# Tuning a minibinder against bacterioferritin, side chain by side chain

Bacterioferritin is a bacterial iron-storage protein. The site studied here lies on its helices, where a hydrophobic patch sits among charged side chains.

Target sequence: MCAAKAKKGEKTLKNLQQALSMELTATHQYLLHAHVLEDWGLDRLATKMNGEVQEELGHASKFIDRMLFLNGDPVVSEAKPTKRSTSLTEMFKADLKEELASIEFYGKAAGEAANDGDVGTRQLFEEILIDEEGHADWLQTQLELLDRMGEQNYFAAYHTPNTGE

The starting binder, 73 residues long: RETDEEKLDRKLDKEMIKMLRELAEKYRSDPDVDLDELRKFARFLKSLAARPAYSGLREAAREMRREVERRSR

Backbone model:
Amino acid sequence: MCAAKAKKGEKTLKNLQQALSMELTATHQYLLHAHVLEDWGLDRLATKMNGEVQEELGHASKFIDRMLFLNGDPVVSEAKPTKRSTSLTEMFKADLKEELASIEFYGKAAGEAANDGDVGTRQLFEEILIDEEGHADWLQTQLELLDRMGEQNYFAAYHTPNTGE
Amino acid sequence: RETDEEKLDRKLDKEMIKMLRELAEKYRSDPDVDLDELRKFARFLKSLAARPAYSGLREAAREMRREVERRSR
């Protein structure tokens, strides 16, 4: 029973653990980027990124709960170390790359859960995938703006001057 | 009804629309901006204004296209 049970559901538990690690990496990456944006004087963009921190942490919590429901043993870890970005273009390109990687992985993981007859896990991956698509679309739009108007003009649109007026 | 996140997104869009309008006016009024650069910006604004979030750029996009036509005569 234990060996057969582990092999039958092992792929989905493995995918859930990978997803959890990716979400925690994203959580920490957005936290770092939010503080970098604040340091640059881009407070409303920093608030946007702090919102993403909360969203990704919520995703991580859902993956943990699903793993526990399936009698798995979730590990809180990161898939890879975070990296500070030195420009807006570098920051948004890095974030978009990770969002697209998550979208691709969650789509594959949803299909594999369906093949195991695990409809609940499939639905979870699909739900979170849609959230990631929304953020990827936002990032793609920002990169187009940066490309077409230039970083200096983009920065001026969102810079929050610190004045005593 | 509107969430805090949606309010922030709308505010960010409004700020960008304001900047793009100002940039468009600057390009339109500057005789030193060459015609090819003006054409590129006009196409950019037209494309962006077609998106629902950036529909507030439609007038600026039209004004930019009219200036390109005026300088092309």

The hydrophobic patch includes target L145, M149, A157 and Y158, bordered by R44 and K48 on one side and E144 and R148 on the other. The binder met it with helix 1, helix 2 and a loop. Each variant was made from the best design so far, called the parent, and compared with it. All structures and binding effects were computed rather than measured, so they may be mistaken.

## 1. M19R+M64V

With M19R+M64V swapped in, the binder was predicted to end up much weaker. In helix 1, M19 had packed against target M149, A156 and A157. Arginine kept the alanines and hydrogen-bonded to the A156 backbone, but left M149. Binder position 64, in helix 3, made no lasting contact either way. Elsewhere, binder L12 lost its backbone hydrogen bond to target Y158. Neither mutation could be singled out.

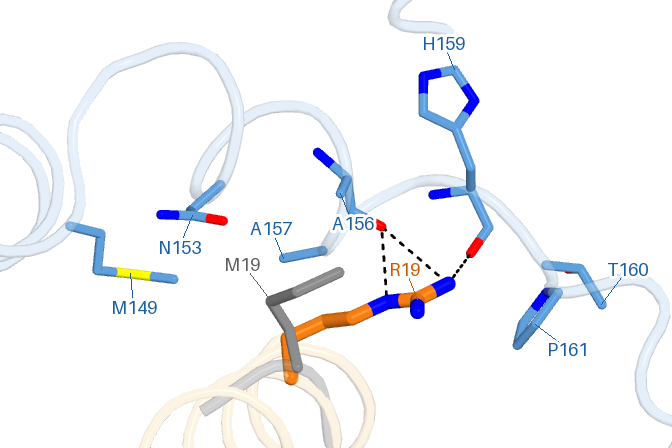
M19R near target M149, A156 and A157, with the old side chain gray, the new one orange and target residues blue. Only one of the repeated predictions is pictured each time, with dashes for its possible hydrogen bonds; the text counts only contacts that most of the models share.

## 2. E5M+L23I

Predicted affinity following E5M+L23I fell far below the parent's. Both positions lie in helix 1. Methionine removed the like-charge pairing of binder E5 with target E52 and E55, packing on K48 and G51 instead. Isoleucine kept leucine's contacts with target M149 and N153. Binder K11 slipped off target R44, but the contacts offered little explanation for so large a drop.

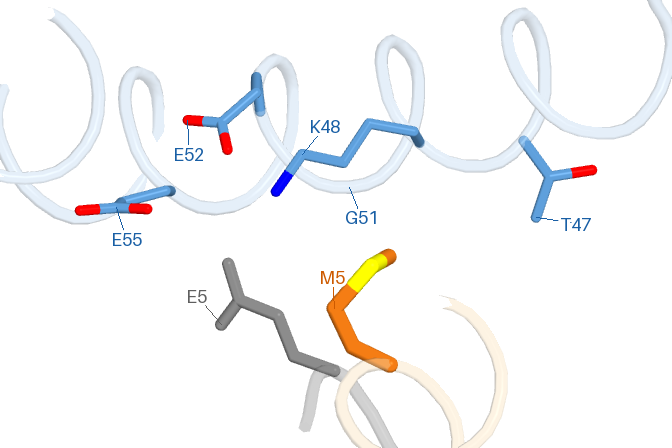
E5M among target K48, G51, E52 and E55.

## 3. M16Q

The M16Q variant's modelled grip was far looser than before. Binder M16, in helix 1, had nestled among target L145, M149, Y154, A157 and Y158. With glutamine, the binder could not be placed reliably. The two side chains are similar in length, so the likely problem was a polar amide in a greasy pocket.

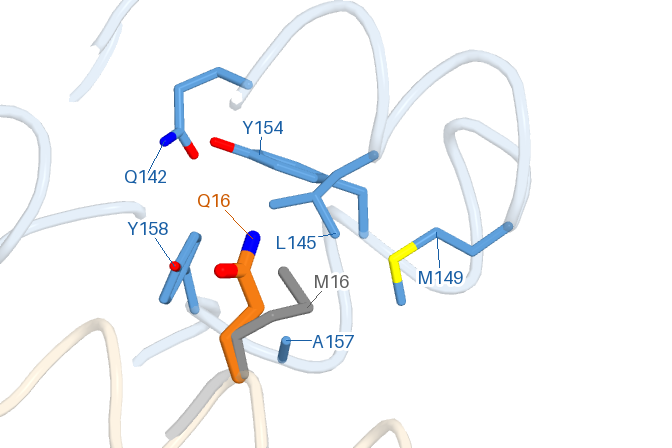
M16Q near target L145, M149 and Y158, with the variant laid onto the parent's pose.

## 4. K11T+Y54H

According to the prediction, K11T+Y54H made the binder much worse at holding the target. Binder K11 had rested against the similarly charged target R44. The pose now shifted, putting threonine against target D137, W138, T141 and Q142 and pulling binder L8 off R44 and T47. In the loop, histidine lost Y54's faint contact with target T141 and L145. New salt bridges elsewhere evidently did not compensate.

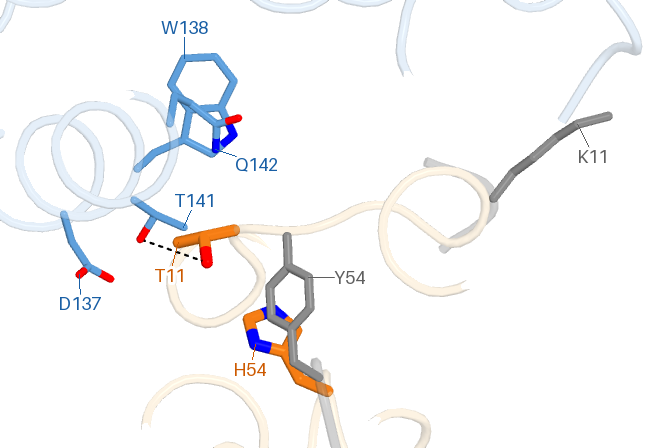
K11T+Y54H, with target D137, W138, T141 and Q142 drawn and the old binder laid onto the new pose.

## 5. E5N+L12V

Swapping in E5N+L12V gave a far weaker binder in the model, with no trustworthy pose. Asparagine removed a negative charge near target E52 and E55. Binder L12, in helix 1, had packed against target R44, L45, K48 and Y158. Shorter, β-branched valine may have filled that space poorly, although it was not tested alone.

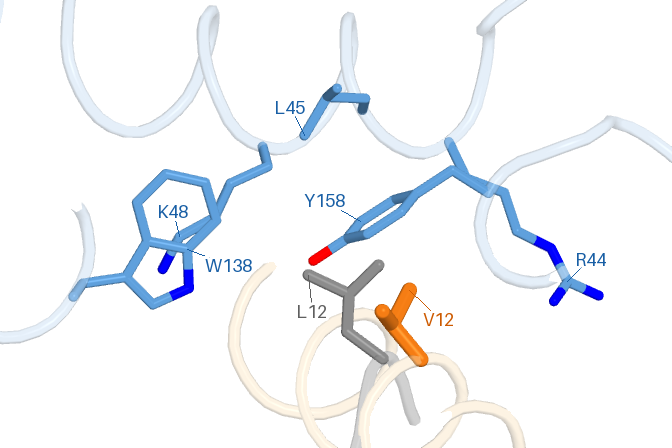
L12V beside target R44, L45, K48 and Y158.

## 6. E5M

Computed affinity following E5M alone decreased. Methionine traded the like-charge pairing for packing against target K48, G51 and E52, while binder L8 and K11 came away from target R44. Removing an apparent repulsion did not pay, perhaps because glutamate also complemented the nearby positive charge of target K48.

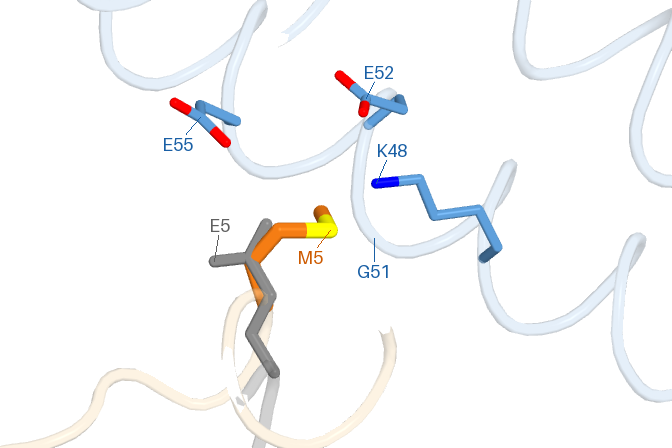
E5M alongside target K48, G51, E52 and E55.

## 7. D13A+M19R

The D13A+M19R variant's predicted grip was tighter than before, and it became the parent. In helix 1, D13 had made no lasting contact, whereas alanine grazed target Y158. Arginine again left target M149 while keeping A156 and A157. Binder E5 gained a salt bridge to target K48, and binder R51 packed on target T141.

Alanine favors helices, which may have helped, but neither mutation was isolated. M19R had fared very differently alongside M64V, so its partner seemed to matter. Binder L8 and K11 left target R44 here too, making that loss a poor explanation for earlier setbacks.

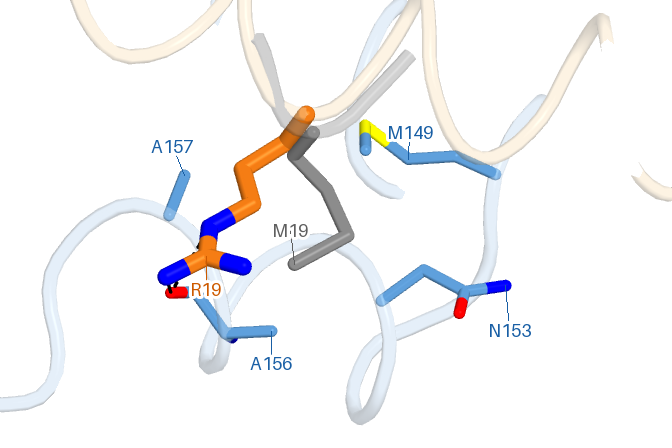
M19R next to target M149, N153, A156 and A157.

## 8. L23F+R51S

The prediction had L23F+R51S making the binder much worse at holding the target. Phenylalanine kept L23's contacts with target M149 and N153 and added R148. In the loop, however, serine gave up R51's hydrogen bond to target T141 and salt bridge to E144. Extra packing apparently could not replace those polar links, though the bulky ring may have carried its own cost.

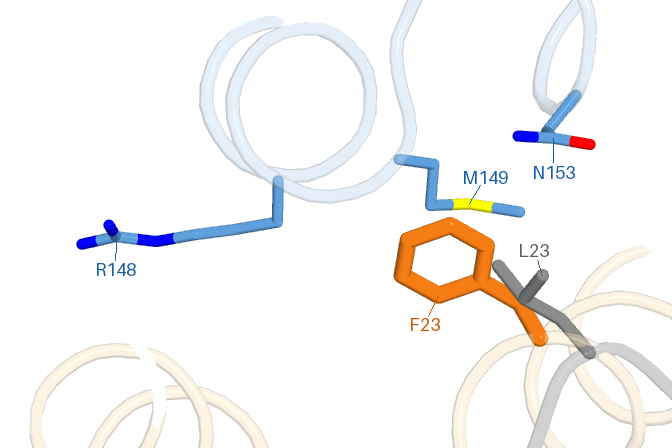
L23F against target R148, M149 and N153.

## 9. L20M

With L20M swapped in, the binder was expected to be weaker. Binder L20, in helix 1, had touched both target L145 and M149, while methionine reached only M149. Hydrophobicity alone seemed insufficient here, with leucine's branched shape probably fitting better.

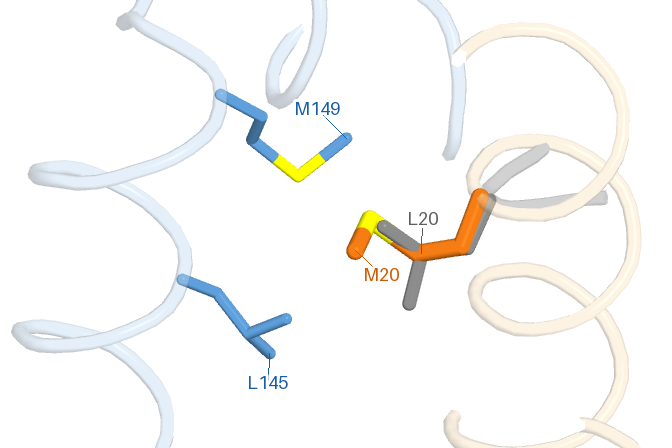
L20M near target L145 and M149.

## 10. L23G+F44L

Modelled affinity following L23G+F44L dropped sharply, and no dependable pose emerged. Glycine removed the side chain that had met target M149 and N153, and it also tends to loosen helices. Leucine replaced the helix 2 ring that had lain across target E144, L145 and R148. Either change could have undermined the fit.

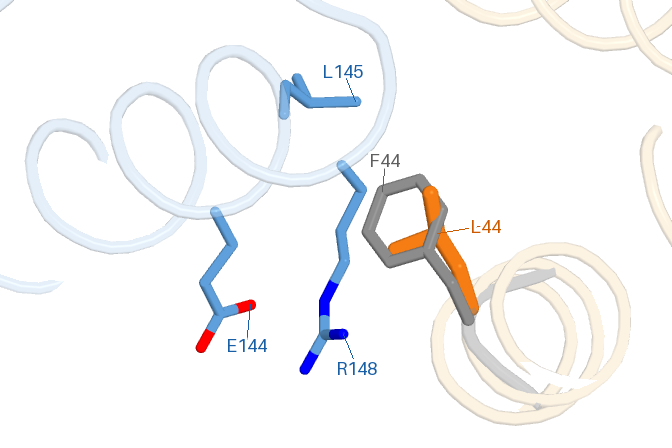
F44L near target E144, L145 and R148, with the variant laid onto the parent's pose.

## 11. F41W

The F41W variant's computed grip was tighter than before, so it became the parent, carrying D13A+M19R along. Binder F41, in helix 2, had only brushed target R148, whereas tryptophan packed against it. A broad, electron-rich indole suits arginine's long chain and flat, positive tip, which plausibly explains the gain.

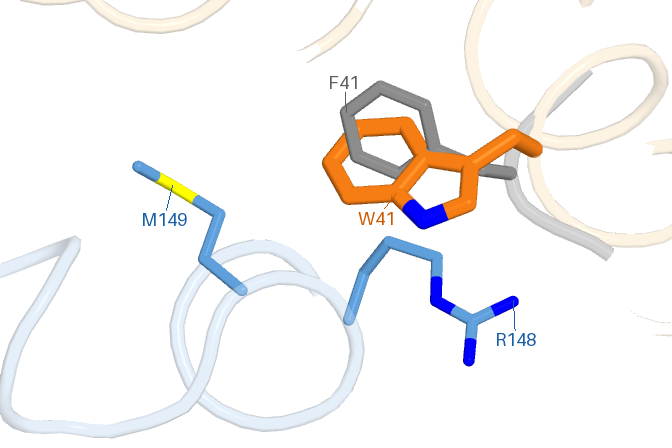
F41W beside target R148 and M149.

## 12. L12Q+F44M

According to the prediction, L12Q+F44M left the binder far worse at holding the target, and its placement became uncertain. Glutamine put a polar group where binder L12 had packed on target R44, K48 and Y158. Methionine removed the flat ring that had covered target E144, L145 and R148. With both helices altered, the cost could not be apportioned.

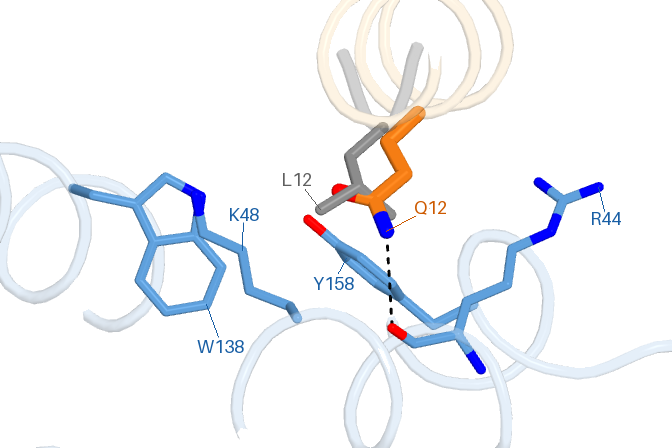
L12Q near target R44, K48, W138 and Y158.

## 13. L23I

Swapping in L23I gave predicted binding much like the parent's, and L23 was kept. Isoleucine held on to target N153 but lost M149. This position seemed to tolerate a similarly sized aliphatic side chain, even with somewhat less packing.

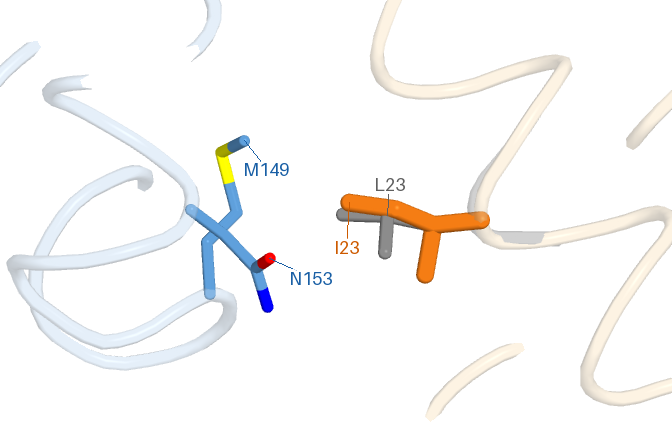
L23I by target M149 and N153.

## 14. R19I+K40F

Expected affinity following R19I+K40F decreased steeply. In the parent, binder R19 hydrogen-bonded to target N153 and packed on A157. Isoleucine exchanged that bond for packing across M149, A156 and A157. In helix 2, phenylalanine touched target R148 just as K40 had, while binder L12 lost its backbone hydrogen bond to target Y158. The lost hydrogen bonds may have outweighed the added hydrophobic contact.

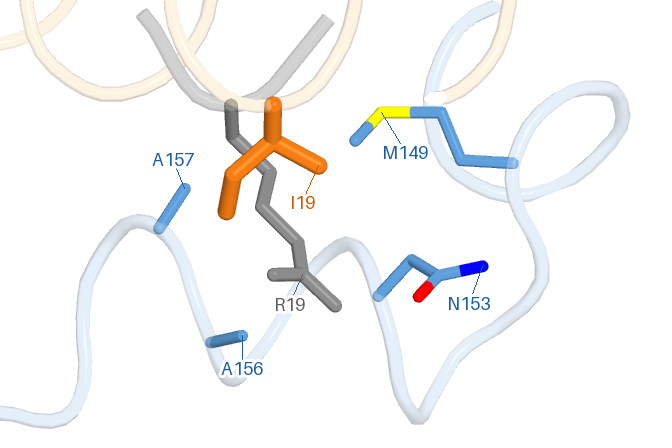
R19I among target M149, N153, A156 and A157.

## 15. F44Y+R51S

The F44Y+R51S variant's modelled grip was looser than before. Tyrosine preserved the ring's contacts with target E144, L145 and R148, and binder W41 gained target M149. Serine again dropped the loop's links to target T141 and E144. That made R51S the likelier cause, though it was never tried alone.

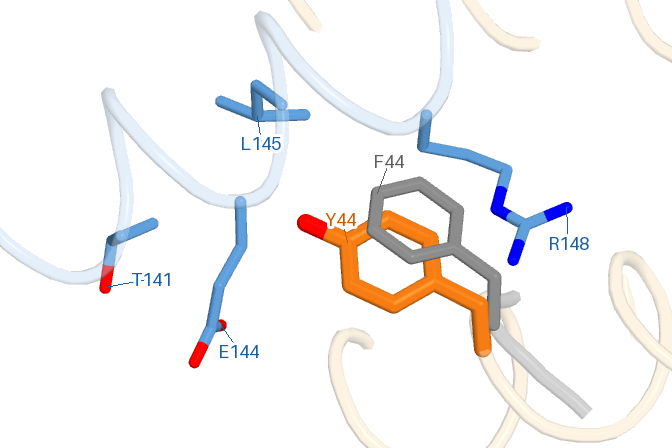
F44Y near target T141, E144, L145 and R148.

## 16. F44D

By the prediction, F44D made the binder much worse at holding the target. Aspartate formed a salt bridge with target R148 but abandoned E144 and L145, and binder L20 also lost target L145. Binder L48 and Y54 picked up contact with that leucine. Still, an exposed charge pair was apparently a poor trade for an aromatic ring covering hydrophobic surface.

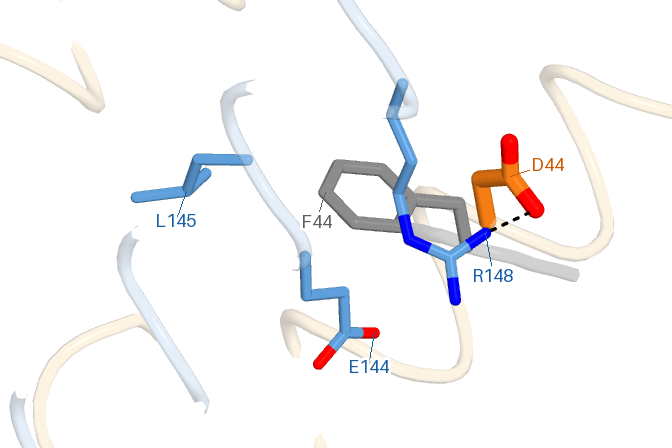
F44D beside target E144, L145 and R148.

## 17. R19G+L20E

With R19G+L20E swapped in, the predicted binder was far weaker and had no reliable pose. Glycine removed the side chain that had reached target N153 and A157. Glutamate put a charge where binder L20 had met target L145 and M149. Burying that charge and destabilizing helix 1 were both plausible costs.

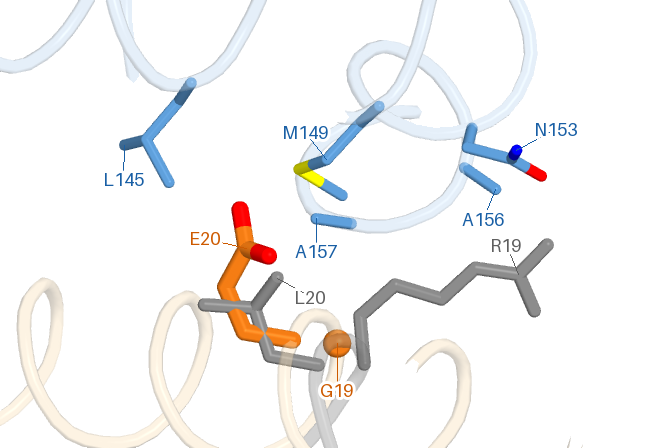
R19G+L20E near target L145, M149, N153 and A157, with the variant laid onto the parent's pose.

## 18. Y54W

Computed affinity following Y54W was roughly maintained, so the parent stayed. In the loop, Y54 had packed on target T141, and tryptophan extended that contact to L145. The larger ring fitted, but the extra contact brought no clear benefit.

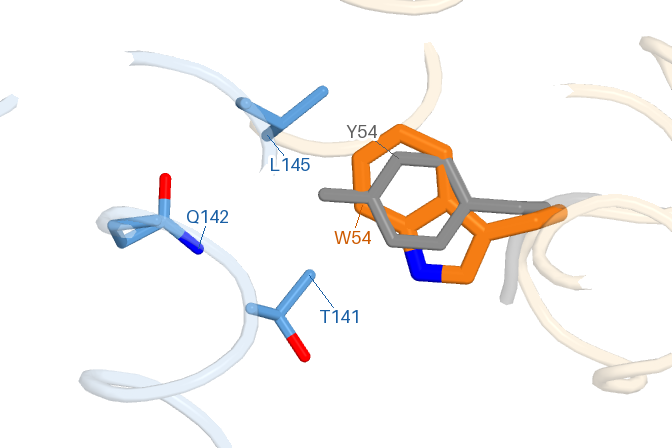
Y54W near target T141, Q142 and L145.

## 19. E15N

The E15N variant's predicted grip was far looser than before. Binder E15, in helix 1, had packed against target R44 and Y158, while asparagine only skimmed R44 and A157. Farther away, binder R51 lost its salt bridge to target E144, and binder Y54 left target T141. Glutamate's length and its charge beside arginine probably both helped seat the binder.

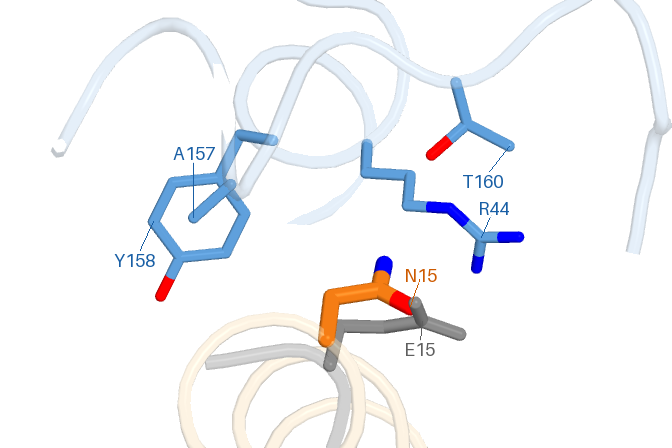
E15N near target R44, A157 and Y158.

## What this target wants from a binder

The best design carried D13A+M19R+F41W. It was predicted to bind far better than the starting design, with a confidently modelled interface.

Final sequence: RETDEEKLDRKLAKEMIKRLRELAEKYRSDPDVDLDELRKWARFLKSLAARPAYSGLREAAREMRREVERRSR

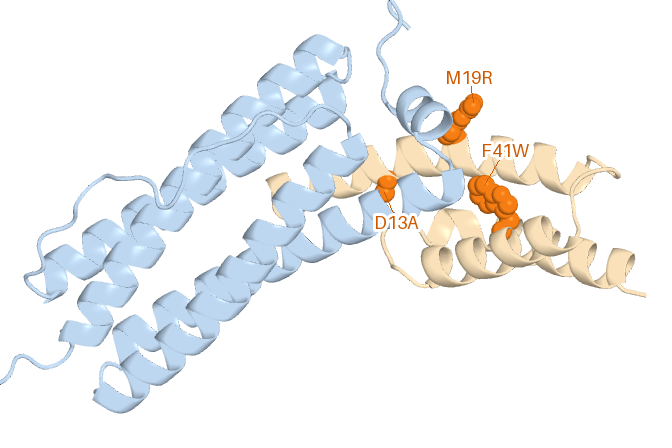
The final complex, with the target pale blue, the binder pale orange and the side chains changed from the start as orange spheres.

The predictions favor a well-fitted hydrophobic face on binder helix 1: methionine at 16 in the pocket around target L145, M149 and Y158, leucine at 20, and leucine or isoleucine at 23. Leucine at 12 also appears important, though it was only changed in pairs. On helix 2, they favor aromatic rings, with tryptophan at 41 against target R148 and phenylalanine at 44 across E144, L145 and R148.

Around that core, they favor long, charged binder side chains: E5 near target K48, E15 beside R44 and, on evidence from paired mutations, R51 reaching T141 and E144. Arginine at 19, near target N153, was favored when paired with alanine at 13. Loop position 54 accepts tyrosine or tryptophan.

The predictions argue against putting polar or charged groups into the hydrophobic core, shrinking its side chains, or assuming that an extra contact or one less like-charge pairing will improve binding.